The target is an HTH gntR-type domain-containing protein from an unclassified Phenylobacterium: MAIRRLEPYRHAVTDLRDRLRTGVLAPGTRIVAKDVSEDLGLSPTPVREAMARLAGEGLLVERRGDGFFVRVPTAPYLAELYRLSLVILLEAQQGERRPRPDLSLVLGGEAQRDPVRAVERLFLAWAGESEGTALGAFYGLVLNQLGPVRRVEAQLLPDLAAEAQALVALAEVPNDHLRRDALTEFHARRVPFAAALAQLLAPADDG

The starting binder is a 112-residue nanobody: EVQLVESGGGLVQAGGSLRLSCVASGIDIEKSIMAWYRQPPGNERDWVATIVDDLIRYADSVKGRFTVSRDNAKNTLYLQMNSLEPEDTATYYCWDFRYNIWGQGTLVTVSS

The predicted pose of the binder on its target:
């Protein structure tokens, strides 16, 4: 049986995006195509193309004459990302929505083990990503940029697991008002922390 | 001020029952997402149950033995605990999603 491989460009995009959205590649880090190519066993061309795409997605920033760096968001930028996340989710939740006990079943255990990822998967589903909608596509861009932020939230916001459990249970409920209120509160409690969260993400070493 | 106050804990024999209360102030429990948690001595806080609208979800360890209900007129959330086992010994807390607050807790001790 032949081993199937991702096309090199797609492999590089997928790997880099995952490392960027999870914060494995820390904000402010310089990303060098040669190093990524060696890590992945790929030639540099598809890697450089992937890096350019990820810059277009907002995850990397090209500094003139100095290459690509992981974005370091400012406090206003983070506040806008949280507000945009809410706006997209509220728009995607307009109209009659079916209860999603399938999501609750799949995500219930994850809400305790990895509450950040459980909520990311819930919100992607609620935005309609798997359905190929414009809202889902743009939500994915916002969510990926928020990835590192969400993963330092526990330093400022207690009880992320309790929050995730509540949101996952909410997927089983047809109550649109309650779902919209919960989404609003989720984002409202985070926006005031944008400055502190940006500080946590700021490069520690000026080096 | 938003406040949650649990009561009804105590010492009970294995196989017995207790009903815990969580009285809410500054929160309308009818419009709230709330949960019960418990913290066994020397351990982390464990999820017990969540109430969202008319839906109640239970942890596997308590399903069939514990029942959540609420009295909107008294603004009170209840946890009815039946067929108690020594493993149910813990401090029980209620929690509110909107304000991300916990009550002070009420201790339940189940003896052999």

The site lies mainly on the target's helical stretches A161 to E172 and L178 to R189, with the adjoining loops. It mixes alanines and leucines with acidic side chains. In the starting nanobody, I33 in CDR1, V52 in CDR2, and W95 and F97 in CDR3 cover much of the nonpolar surface, while D53 and R57 make polar contacts.

Numbering is sequential along each chain and follows no antibody scheme. Every structure and effect on binding here comes from a model, with nothing measured at the bench. All changes are in the binder, and each mutant is compared with the reference, the best design up to that point.

## Mutant 1: R98->F

For the R98->F mutant, the predicted interface is far worse. In CDR3, R98 lies against target E185 and has a backbone hydrogen bond with target R189. With F98 the nanobody docks differently, and the new residue meets target L124, E129 and S130, with backbone hydrogen bonds to target R100 and S130. The result may therefore say more about the altered pose than about a ring at the original site.

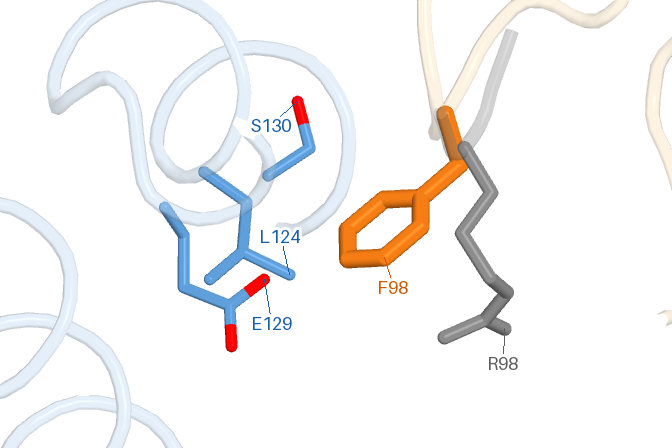
R98->F near target L124, E129 and S130 (blue), with the old binder laid onto the new pose, the old side chain gray and the new one orange. Here and below, any dashes link polar atoms that lie close in one sampled model; a bond that most other predictions lack is treated as absent in the text.

## Mutant 2: D53->M

The D53->M mutant shows poorer predicted binding. D53 in CDR2 touches target V173 and hydrogen bonds to target N175. Methionine keeps V173 and reaches target L178, but the bond is gone, as is one from binder N100 to the backbone of target P158. The added nonpolar contact apparently does not repay these losses.

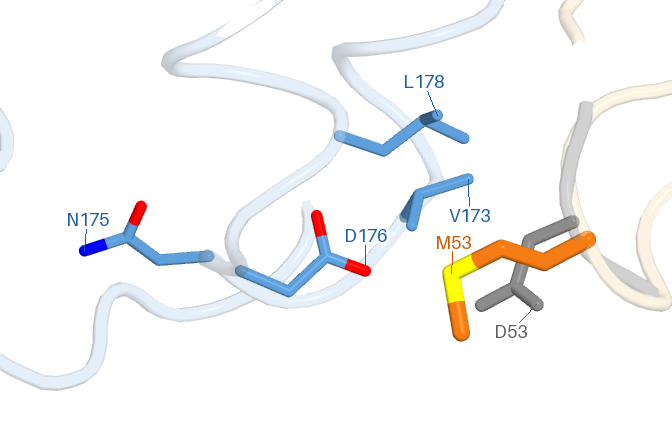
D53->M with target V173, N175, D176 and L178.

## Mutant 3: F97->E

In silico, F97->E should lower affinity sharply. The CDR3 ring sits among target E163, A166, L167, A182 and E185, and the residue has a backbone hydrogen bond with target R189. The mutant cannot be placed reliably on the target. A likely reason is that a carboxylate is costly to bury against nonpolar residues, especially between glutamates.

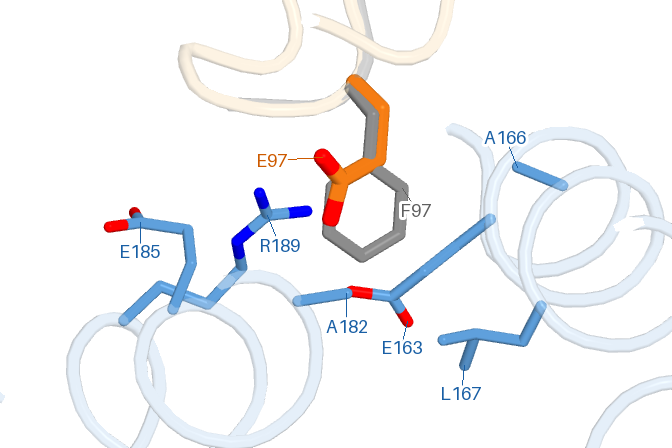
F97->E laid onto the earlier pose, with target E163, A166, L167, A182, E185 and R189.

## Mutant 4: F97->R

The verdict on F97->R is that it is predicted to bind far worse. No dependable pose emerges to replace the ring's contacts. A positive charge might seem suited to target E163 and E185, but the failure of both charges suggests that covering target A166, L167 and A182 matters more.

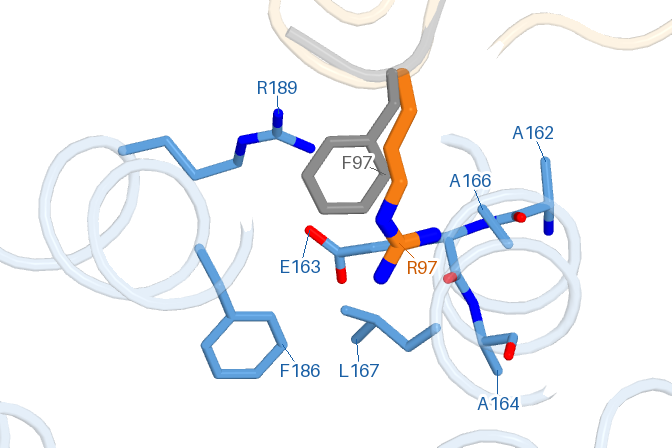
F97->R laid onto the earlier pose, with target residues including E163, A166, L167 and R189.

## Mutant 5: W95->V

Once W95->V is introduced, the modelled interaction weakens greatly. W95 in CDR3 spreads over target A162, E163 and A166, whereas the valine mutant has no well-defined placement. Alanines leave a helix face fairly flat, and valine is probably too short to cover it as an indole does.

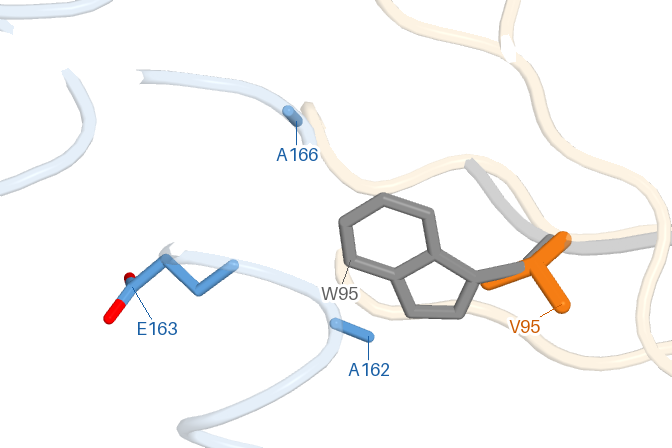
W95->V laid onto the earlier pose, with target A162, E163 and A166.

## Mutant 6: K31->A

When K31->A is introduced, the computed complex is much weaker. K31 in CDR1 only grazes target L178, yet without it the docking becomes uncertain. The contacts do not explain this, though loop shape or the loss of positive charge near an acidic site could contribute.

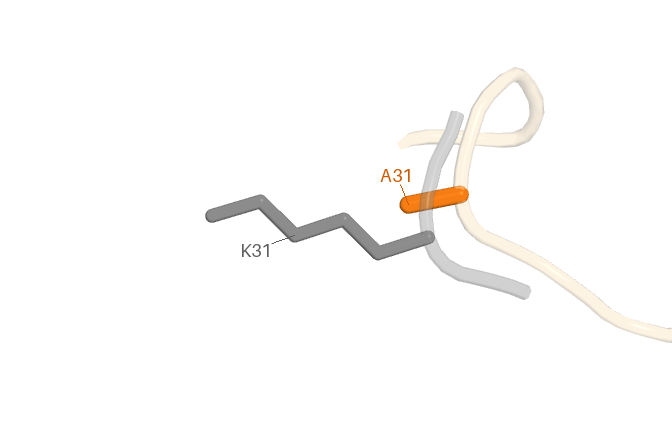
K31->A, with no target residue close enough to draw.

## Mutant 7: Y99->K

For the Y99->K mutant, the predicted interface is better. Tyrosine and lysine alike make only glancing contact with target R189 from this CDR3 position, and binder F97 loses its contact with target E185, so packing offers no explanation. Longer-range attraction to the site's acidic residues is one possibility. K99 is carried forward in the new reference.

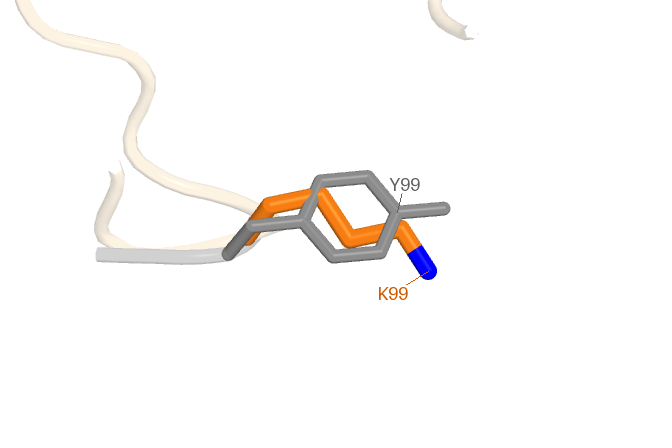
Y99->K, with no target residue near enough to appear.

## Mutant 8: I33->Y

The I33->Y mutant shows much poorer predicted binding. I33 in CDR1 fits against target A166, L170 and L178, a wholly nonpolar patch. With tyrosine the model finds no trustworthy arrangement, plausibly because the long ring and its hydroxyl crowd a space suited to isoleucine.

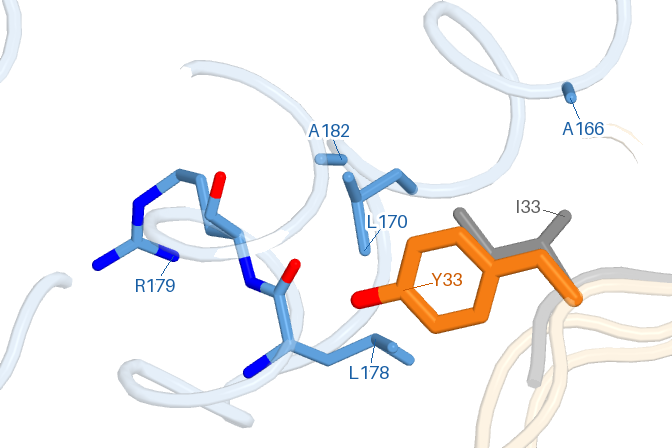
I33->Y laid onto the earlier pose, with target A166, L170, L178, R179 and A182.

## Mutant 9: I33->R

In silico, I33->R should cut affinity severely. Again there is no reliable pose from which to read new contacts. Arginine would bring both length and charge to target A166, L170 and L178, so this outcome also fits a preference for a compact hydrocarbon side chain.

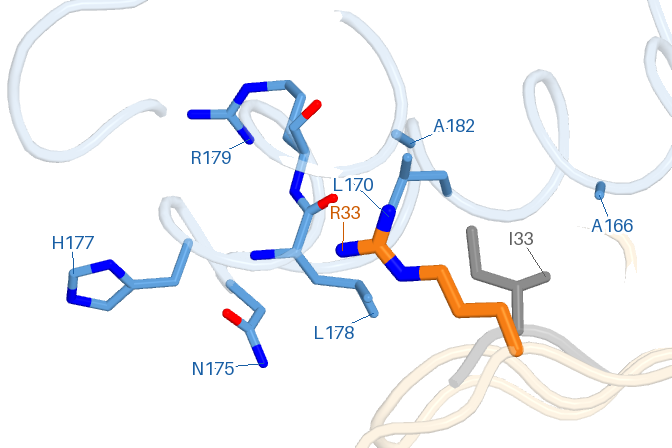
I33->R laid onto the earlier pose, with target residues including A166, L170 and L178.

## Mutant 10: V52->T

With V52->T, the prediction is much worse binding. In the reference, V52 in CDR2 rests on target A169, L170 and V173, while threonine meets target L178 instead. Binder I33 loses target A166, and binder D53 loses both target V173 and its bond to N175. New contacts from binder F97 to target E185 and binder W102 to target A162 do not compensate. Threonine is nearly the shape of valine, which points to its hydroxyl as the trouble on this nonpolar patch.

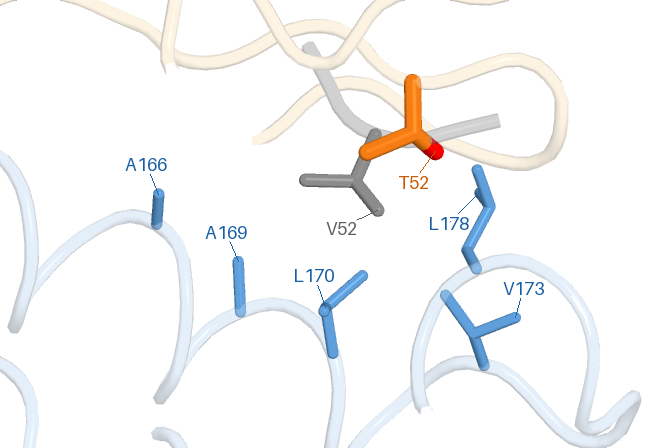
V52->T with target A166, A169, L170, V173 and L178.

## Mutant 11: F97->I

Once F97->I is introduced, the predicted interaction weakens drastically. The ring's contacts with target E163, A166, L167 and A182 give way to an uncertain pose. Since isoleucine fails alongside glutamate and arginine, being hydrophobic seems insufficient here. The reach and flat face of phenylalanine probably count too.

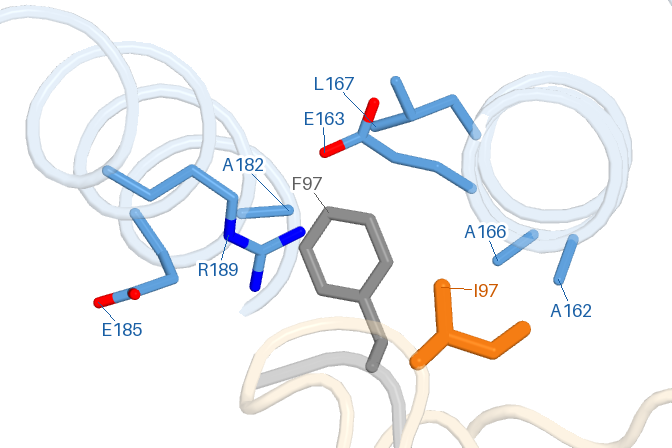
F97->I laid onto the earlier pose, with target residues including E163, A166, L167 and A182.

## Mutant 12: I33->P

When I33->P is introduced, the modelled complex is far weaker. Where isoleucine covers target A166, L170 and L178, proline just brushes A166. Binder D53 shifts from target V173 to L178 and binder R98 leaves target E185, although binder W102 gains target A162. Proline likely underfills the patch and may also distort CDR1, so a smaller residue serves no better than the larger ones.

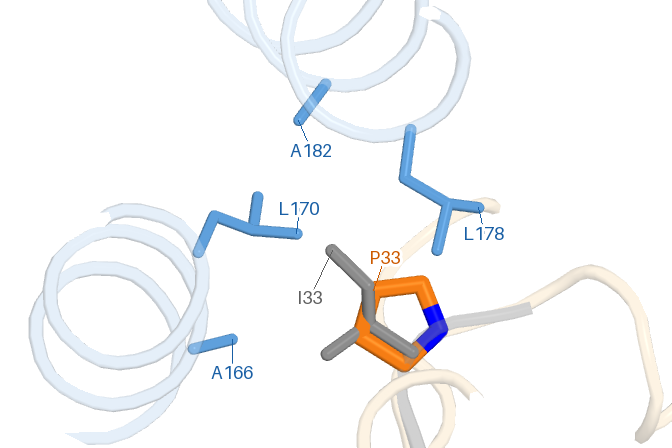
I33->P with target A166, L170, L178 and A182.

## Mutant 13: D53->V

For the D53->V mutant, the computed interface is far worse. Aspartate's contact with target V173 and hydrogen bond to target N175 are replaced by marginal contact with those residues and target L178. Binder R57 picks up target A169, to little avail. Neither valine nor methionine preserves the bond to N175, which suggests that this loop favors a polar partner.

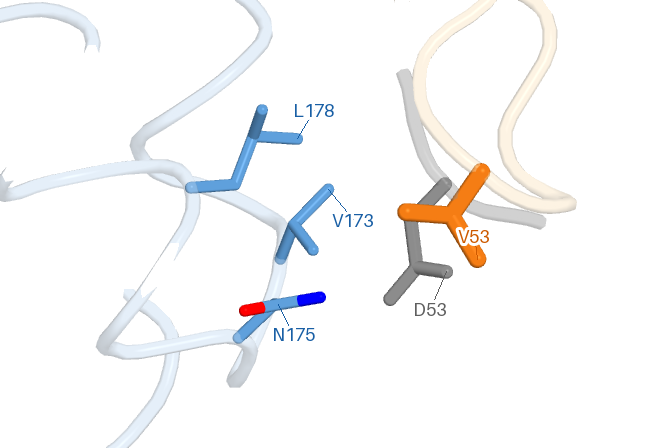
D53->V with target V173, N175 and L178.

## Mutant 14: R57->K

The R57->K mutant shows better predicted binding. R57 in CDR2 forms a salt bridge with target E172. Lysine keeps that bridge and also lies against target A169, a contact arginine lacks in the current reference. The slimmer side chain may settle more easily along the helix while supplying the same charge. K57 joins K99 in the reference.

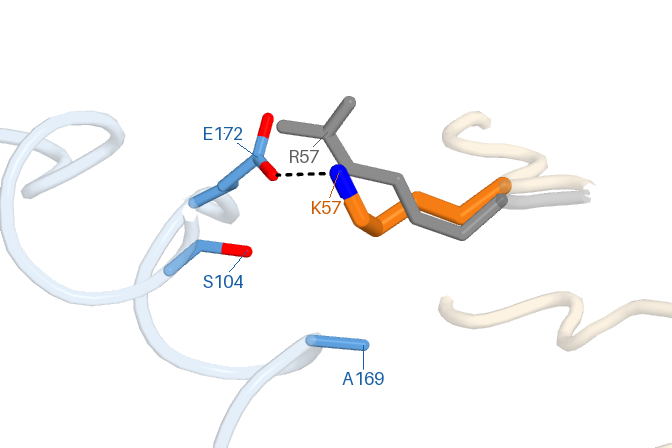
R57->K with target S104, A169 and E172.

## Mutant 15: R98->F

In silico, R98->F should raise affinity on the present reference. Arginine's packing is limited to target E185, whereas phenylalanine extends across target L178, D181, A182 and E185 and retains the backbone hydrogen bond with R189. Binder T50 gains target A169, while binder I33 gives up target L178. Broader coverage of the helix plausibly explains the gain.

The same change is predicted to be far worse in mutant 1, where the nanobody docks differently. The backgrounds differ by K57 and K99, which may help hold the pose so that the ring can use this surface, but neither is isolated as the cause. F98 is carried forward with both.

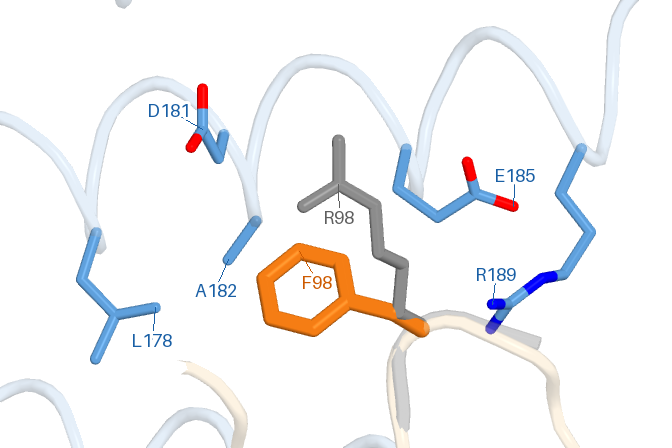
R98->F with target L178, D181, A182, E185 and R189.

## Mutant 16: F98->M

As for F98->M, it is expected to bind about the same. Methionine covers target L178, D181, A182 and E185 just as the ring does and keeps the backbone bond with R189, though binder T50 loses target A169. A sizeable nonpolar side chain appears sufficient, aromatic or not. The reference keeps F98.

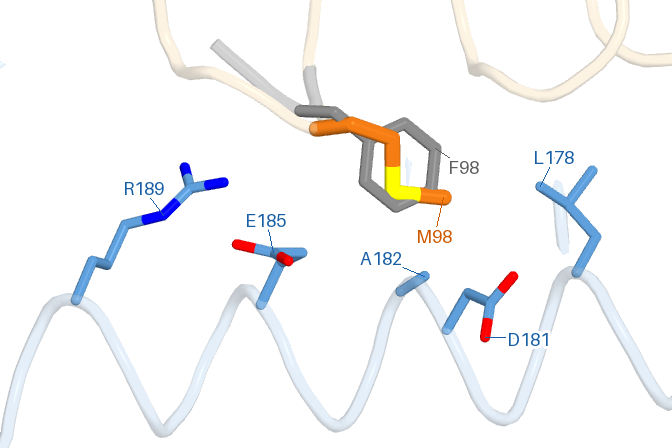
F98->M with target L178, D181, A182, E185 and R189.

## Mutant 17: L55->W

Once L55->W is introduced, the predicted interaction persists at about the same strength. L55 in CDR2 touches target E172 and V173, while tryptophan touches V173 and P174. Binder I33 regains target L178, but binder D53 loses packing against target V173 and N175, and binder K57 against target A169. Gains and losses seem to cancel, and L55 stays.

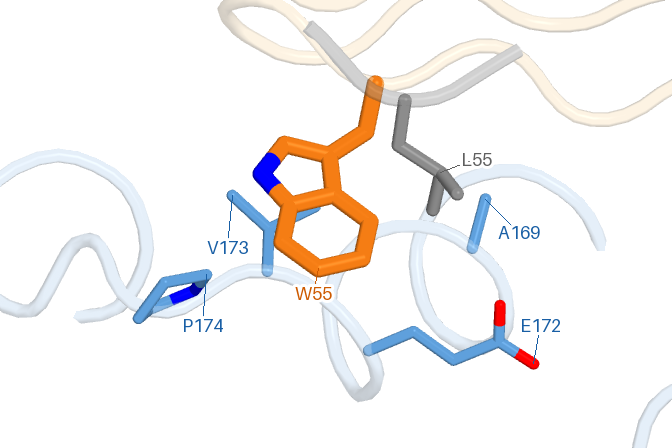
L55->W with target A169, E172, V173 and P174.

## The resulting design

The best design combines R57->K, R98->F and Y99->K. It is predicted to bind far better than the start, and its interface is modelled with confidence.

Its sequence is: EVQLVESGGGLVQAGGSLRLSCVASGIDIEKSIMAWYRQPPGNERDWVATIVDDLIKYADSVKGRFTVSRDNAKNTLYLQMNSLEPEDTATYYCWDFFKNIWGQGTLVTVSS

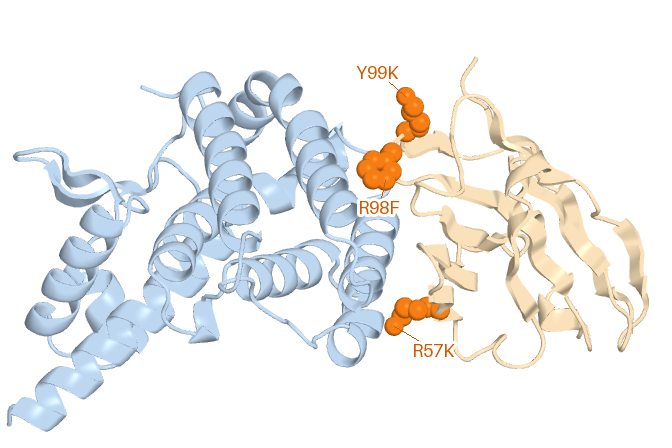
The whole final complex, with the target pale blue, the binder pale orange and the side chains that differ from the start as orange spheres.

## What the target wants

The predictions favor a closely fitted nonpolar core. That means tryptophan at binder position 95 over target A162 and A166, phenylalanine at 97 against target A166, L167 and A182, and isoleucine at 33 and valine at 52 around target L170. Phenylalanine or methionine at 98 extends this core toward target L178 and A182, a benefit seen only with K57 and K99 present.

Around the core, they favor aspartate at 53 to bond with target N175 and lysine at 57 to pair with target E172. Lysines at 31 and 99 are also preferred, for reasons the contacts leave open. Position 55 accepts either leucine or tryptophan.

They argue against charge at 33 or 97, a hydroxyl at 52, tyrosine or proline at 33, smaller aliphatic residues at 95 or 97, and nonpolar replacements at 53.